# Substitutions in a minibinder against an MqsR family toxin

The target is a type II toxin-antitoxin system MqsR family toxin from Pseudomonas.

Target sequence: MEAQKNENVGPTYNLENLKKTVKDLGKKSFTGSSMAGIAELGMTVEDAIDCIDCLCIDDFYKTMPSMKDPGHFQDVYHGKYWSEEIYIKFTGYTVGPVVISFKEK

Starting binder: PSEEDVREFNRILEEFIQGGESFLSAYERAFAIVLRMGDSDLSVALSMKLNDMFAAYLGDDDPPEED

Here is the predicted structure of the unmutated complex.
């Protein structure tokens, strides 16, 4: 496995843990920009949580390193909801994941 | 949410900005305060501020890959 240049390494964060944390924390799992993206899609936060809950491993697109901390990674998924294709990006810490992008693909 | 919680939250962020606190430690401490504040508009606003700030710090707001 050669992941030194942020090529596809596979998901950094366990998807089931992402789903559980988002359901448990609700709005507190989102950045302001991801919340704005949800609103632009005409969705509520509950709609976004449901969208995330429906993700599966096949929806995984790629892992990206954080630009300013190369030991930290982000996972990108392509979700579908209400016939929309949605770009969803997660980052994570020991406490739990944060949804940093939620927007039309 | 108490005024004491808000002051402690801001103090942790200040220590992080000044370079006196590591990323993971600052996030854990600040987010723990947000959680104990309960459900309120203030606690949601603080969590969003924290999440935005740390995403920007890590450079996680890169544009989507199209190339």
């Amino acid at each position: 496995m050669e992941a030194q240049k942020n090529e596809n390494v596979g998901p950094t964060y366990n998807l089931e843990n992402l789903k559980k944390t988002v359901k448990d924390l609700g709005k507190k799992s989102f950045t302001g920009s991801s919340m704005a993206g949800i609103a632009e899609l005409g969705m509520t936060v509950e709609d976004a949580i449901d969208c995330i809950d429906c993700l599966c491993i096949d929806d995984f697109y790629k892992t990206m390193p954080s630009m300013k901390d190369p030991g930290h990674f982000q996972d990108v998924y392509h979700g579908k909801y209400w016939s929309e294709e949605i770009y969803i990006k997660f980052t994570g810490y020991t406490v739990g994941p944060v949804v940093i992008s939620f927007k039309e693909k | 949410p108490s005024e004491e919680d808000v002051r402690e939250f801001n103090r942790i962020l200040e220590e992080f900005i000044q370079g006196g606190e590591s990323f993971l430690s600052a996030y854990e401490r600040a987010f723990a305060i947000v959680l104990r504040m309960g459900d309120s508009d203030l606690s949601v606003a603080l969590s969003m501020k924290l999440n935005d700030m740390f995403a920007a710090y890590l450079g996680d707001d890169d544009p989507p890959e199209e190339d």

All structures and binding changes here are computed predictions, not measurements.

## Round 1: S43Y/N51I

Binder S43 grazes target K28, while binder N51 hydrogen-bonds to the target backbone at K28 and F30. How does S43Y/N51I alter recognition?

Predicted recognition worsens greatly, and no reliable pose emerges. Isoleucine's side chain cannot form those hydrogen bonds, though tyrosine's bulk may also matter. The starting design remains the template for further substitutions.

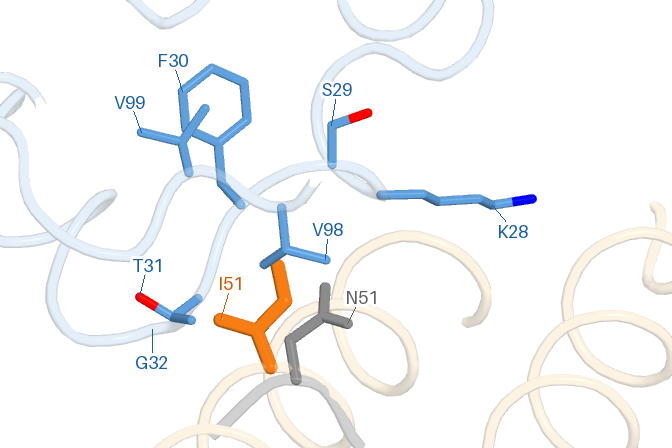
N51I laid onto the earlier pose near target K28, F30 and T31, with the old side chain gray, the new orange and target residues blue. Throughout, dashed lines are the polar contacts of just the one model drawn; the discussion ignores those that don't recur across predictions.

## Round 2: L24P/F54L

Binder L24, in helix 2, rests against target Y93, which binder F54, in helix 3, only brushes. How does L24P/F54L bind compared with the template?

It is predicted to bind more tightly and becomes the template. Both new residues meet target Y93, and binder A56 gains a backbone hydrogen bond to target K68. Leucine may fit beside the ring better, but proline could contribute too.

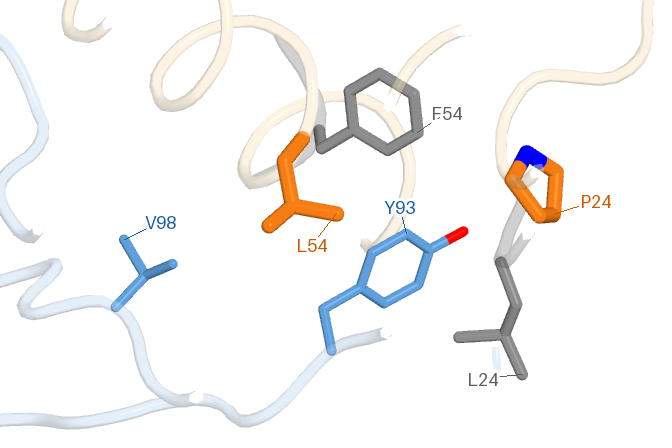
F54L and L24P with target Y93 and V98.

## Round 3: L35F/D52N

Binder L35 skims target L25 and K28; binder D52 contacts target T31 and hydrogen-bonds to the G32 backbone. Is L35F/D52N expected to bind more poorly than the template?

Yes. Phenylalanine reaches target L25 and asparagine keeps the hydrogen bond, but binder F31 loses target K28. Crowding or the missing negative charge may be responsible.

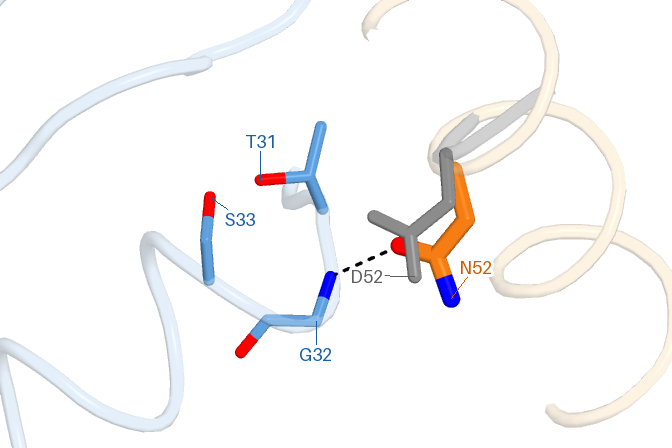
D52N with target T31, G32 and S33.

## Round 4: P24D/G59D

Binder P24 lies against target Y93, and G59, in the binder's tail, hardly reaches target M67 and K68. What does P24D/G59D do to recognition?

Modelled recognition worsens. Binder D24 hydrogen-bonds to target Y93 and binder D59 meets target K68, but binder L58 loses its backbone pairing with target M67 and K68. That pairing may be easier beside a flexible glycine.

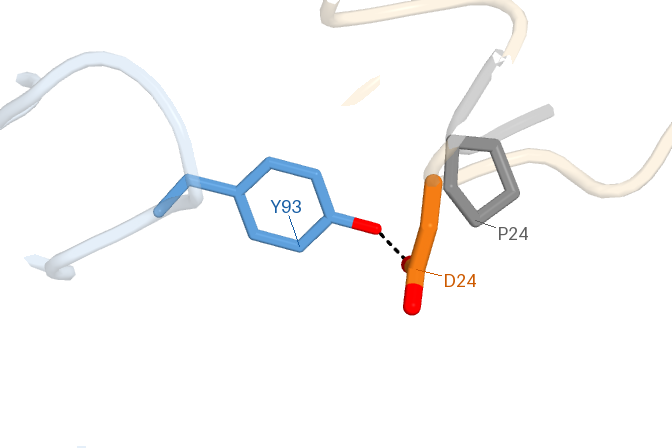
P24D with target Y93.

## Round 5: L54Y/G59V

Binder L54 leans on target Y93, while binder G59 lies near target M67 and K68. How does L54Y/G59V compare with the template?

Predicted binding is far weaker, with no dependable pose. Leucine replaced a ring here in an improved design, so tyrosine may be too large; branched valine could also restrict the tail.

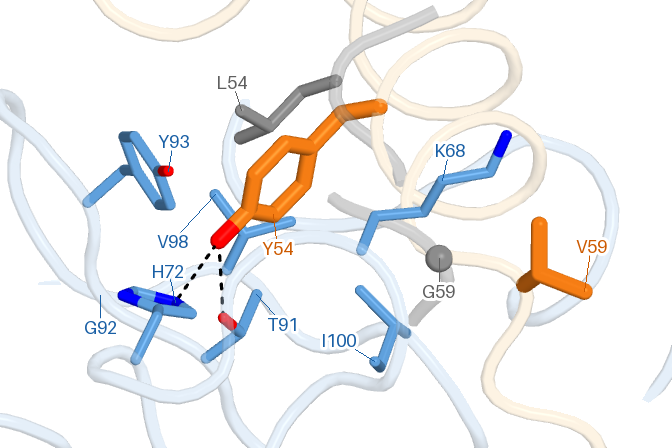
L54Y and G59V with target K68, Y93 and V98.

## Round 6: L35E/N51G

Binder L35 brushes target L25 and K28. Binder N51 bonds to the target backbone and nestles against target F30, T31 and V98. Does L35E/N51G weaken predicted binding?

Yes, greatly. Glutamate remains peripheral, and glycine only grazes target T31 and P97. Losing asparagine's hydrogen bonds and packing is a likely cause, though it is not tested alone.

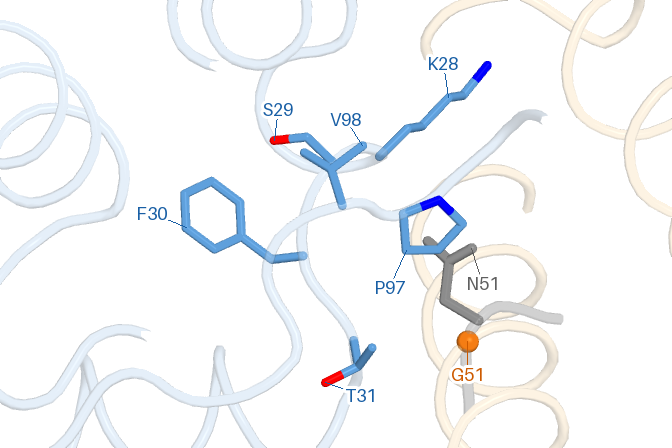
N51G with target F30, T31, P97 and V98.

## Round 7: G38W/S43Q

The backbone of binder loop residue G38 hydrogen-bonds to target K28, which binder S43 scarcely contacts. How does G38W/S43Q change recognition?

Computed recognition worsens. Glutamine hydrogen-bonds to target K28, but tryptophan finds no lasting contact, and binder F31 and V34 lose that lysine. One new bond apparently cannot replace several surrounding contacts.

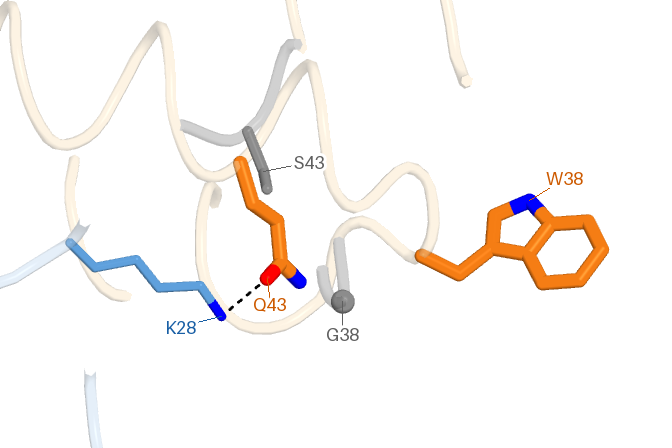
S43Q and G38W with target K28.

## Round 8: N51I/G59L

Binder N51 bonds to the backbone of target K28 and F30; binder G59 skims target M67 and K68. How does N51I/G59L bind relative to the template?

It is predicted to bind far more weakly and has no credible pose. Both N51I variants behave this way, suggesting that the exposed target backbone needs a polar partner.

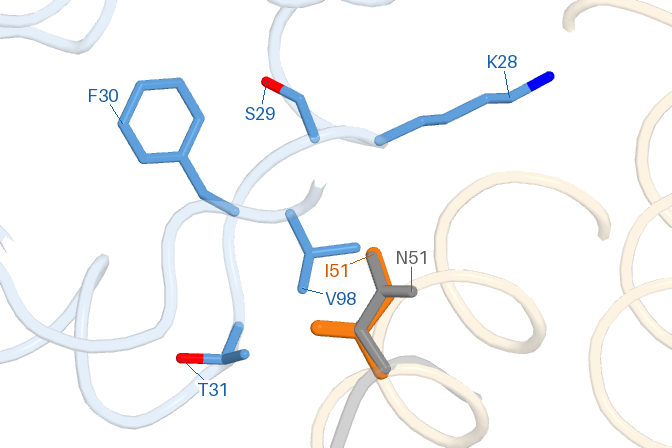
N51I with target K28, F30, T31 and V98.

## Round 9: P64E/E66L

Neither P64 nor E66, in the binder's tail, holds a steady target contact. Is P64E/E66L expected to bind more poorly than the template?

No, predicted binding is stronger, and this becomes the template. Binder E64 hydrogen-bonds to target Y61 and forms a salt bridge with target K62, while binder L66 stays free. Binder G59 also gains backbone pairing with target M67. Charge complementarity plausibly helps, though neither substitution is isolated.

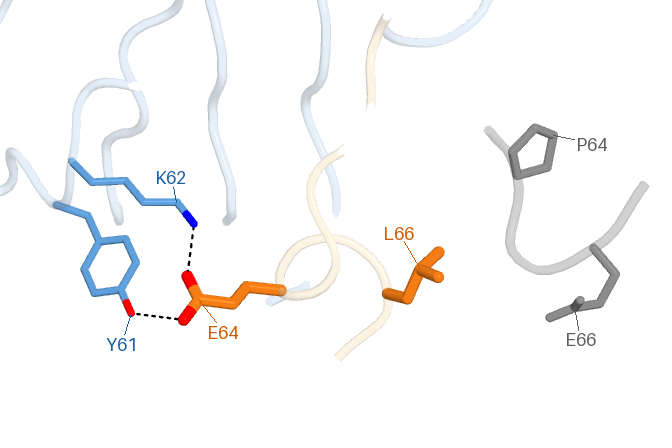
P64E and E66L with target Y61 and K62, the old binder laid onto the new pose.

## Round 10: G20K/S47A

Binder loop residue G20 makes no lasting contact, and S47, in helix 3, sits against target K28. How does G20K/S47A affect recognition?

Predicted recognition improves, and both substitutions join the template. Binder K20 stays free, alanine keeps the contact with target K28, and binder V44 now shares it. A methyl group may suit that lysine's hydrocarbon stem, although the contacts explain little.

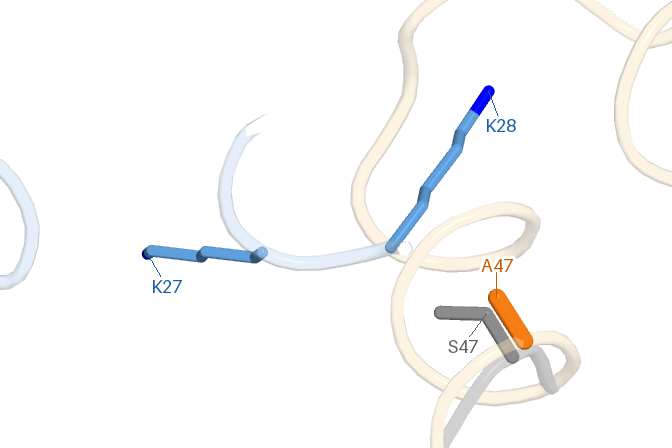
S47A with target K27 and K28.

## Round 11: D52H/D67E

Binder D52 hydrogen-bonds to the backbone of target G32 and S33; the binder's terminal D67 is unengaged. How does D52H/D67E compare with the template?

Modelled binding is far weaker. Histidine loses those bonds and only brushes target T31, while glutamate stays unengaged. Together with D52N, this suggests that a small carboxylate suits the backbone NH groups opening this target helix.

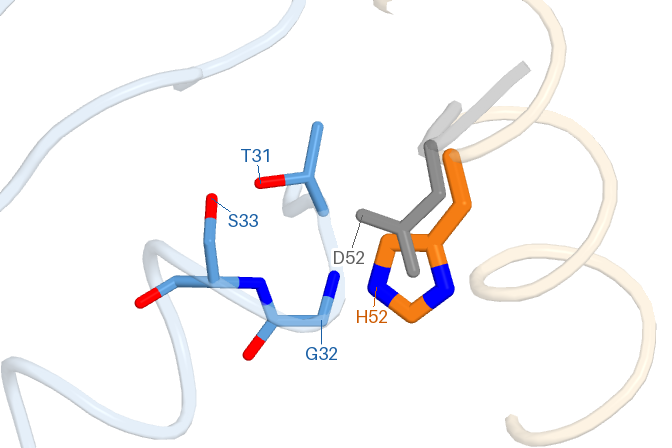
D52H with target T31, G32 and S33.

## Round 12: E28D/F31V

In binder helix 2, E28 and F31 touch target V95, and F31 also meets target K28. Does E28D/F31V lower predicted affinity?

Yes, sharply. Aspartate hydrogen-bonds to target T94, but valine keeps only target V95, and binder F23, Y27 and V34 lose contacts. The shorter side chains probably loosen this helix's fit.

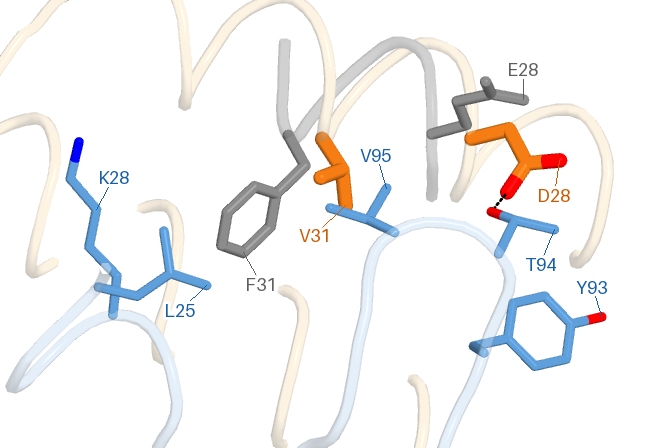
F31V and E28D with target K28, T94 and V95.

## Round 13: F31Y/A47P

Binder F31 and A47 both contact target K28. What does F31Y/A47P do to recognition?

Computed recognition worsens greatly. Tyrosine touches target L25, V95 and G96 but leaves K28. Proline keeps that lysine, while binder S43 and V44 lose it. Proline may distort helix 3, and tyrosine's hydroxyl may displace its ring.

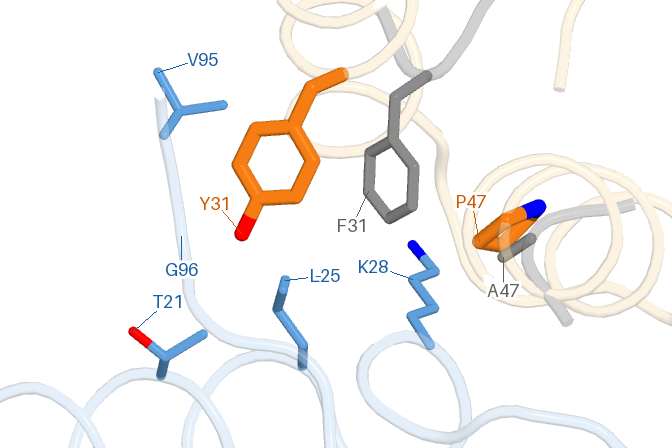
F31Y and A47P with target L25, K28, V95 and G96.

## Round 14: L35D/A47E

Binder L35 grazes target L25, and binder A47 rests on target K28. How does L35D/A47E bind relative to the template?

It is predicted to bind far more weakly. Aspartate makes no steady contact. Glutamate forms a salt bridge with target K28, yet binder F31, V34 and G38 lose that residue, suggesting that enclosing it matters more than pairing its charge.

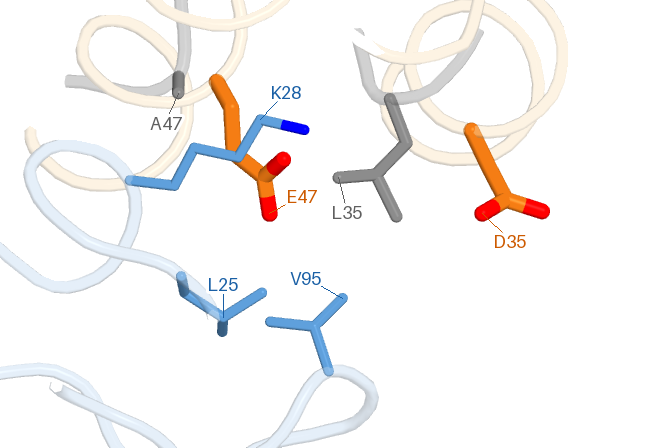
A47E and L35D with target L25, K28 and V95.

## Round 15: M48I/E65P

Binder M48 covers target G32 and M35, while binder E65 forms salt bridges with target K89 and K103. Is M48I/E65P expected to bind more poorly than the template?

Yes. Isoleucine meets target T31 instead, and proline holds no contact. Lost charge pairing, isoleucine's shorter reach, or both could explain it.

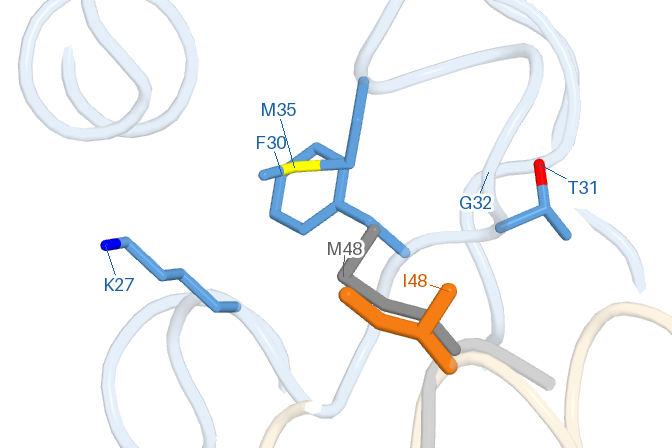
M48I with target T31, G32 and M35.

## Round 16: G59L/D67W

Binder G59 pairs with the backbone of target M67; binder D67 has no steady partner. How does G59L/D67W alter recognition?

Predicted recognition worsens. Leucine keeps the pairing and adds packing against target M67 and K68, and tryptophan meets target K103. Binder A56 loses its bond to target K68, but the contacts do not clearly explain the decline.

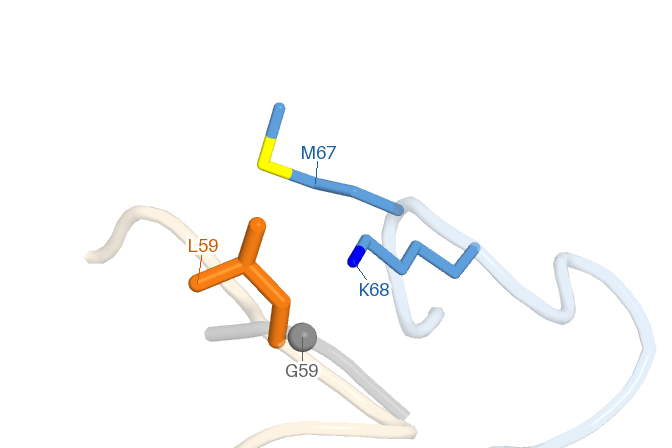
G59L with target M67 and K68.

## Round 17: A56E/L58N

Binder A56 bonds through its backbone to target K68, and binder L58 tucks against target S66, H72 and T91. How does A56E/L58N compare with the template?

Modelled binding is far weaker. Both positions keep their backbone bonds, and asparagine hydrogen-bonds to target S66 but leaves H72 and T91. Polar contacts may be a poor exchange for leucine's packing, though glutamate could contribute.

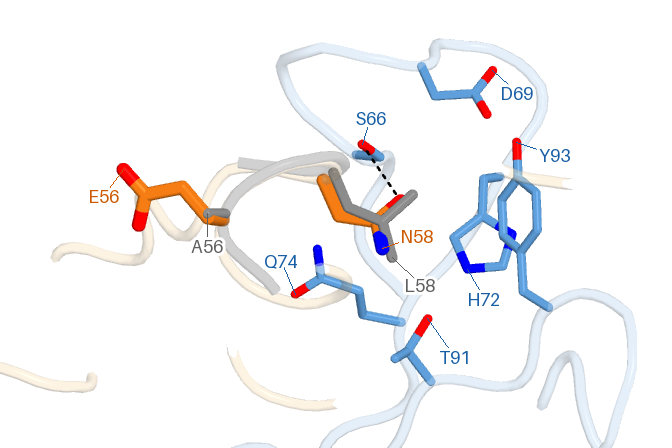
L58N and A56E with target S66, H72 and T91.

## The design carrying G20K/L24P/S47A/F54L/P64E/E66L

The round 10 template is the best overall, predicted to bind far better than the start, with a confidently modelled interface.

Final binder: PSEEDVREFNRILEEFIQGKESFPSAYERAFAIVLRMGDSDLSVALAMKLNDMLAAYLGDDDPEELD

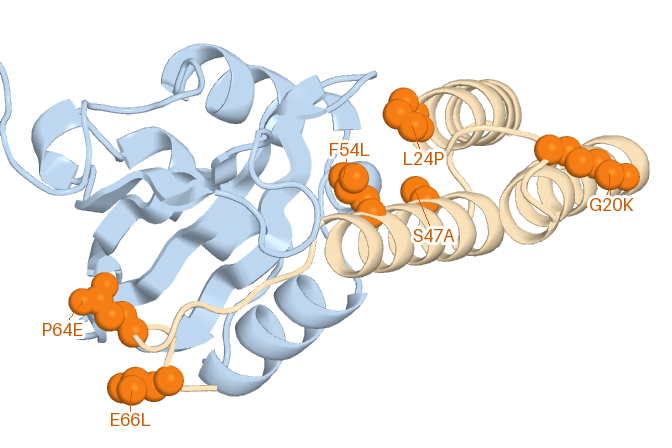
The final complex, with the target pale blue, the binder pale orange and side chains changed from the start as orange spheres.

## What this target wants

The predictions favor short polar side chains facing exposed target backbone: binder N51 at target K28 and F30, and binder D52 at target G32 and S33. They favor surrounding target K28 with nonpolar binder F31, V34, V44 and a small A47, alongside the backbone of G38.

Binder F23, P24, Y27 and L54 provide hydrophobic cover for target Y93, and the long binder M48 reaches target M35. Binder leucine 58 and glycine 59 pair with the target's loop backbone around M67. Acidic binder D60, D62, E64 and E65 complement target K62, K89 and K103.

Because substitutions come in pairs, individual preferences remain inferences. The predictions argue against replacing binder F31, N51, D52 or G59, and against bulk at 38, proline or glutamate at 47, rings at 54, and a polar residue at 58.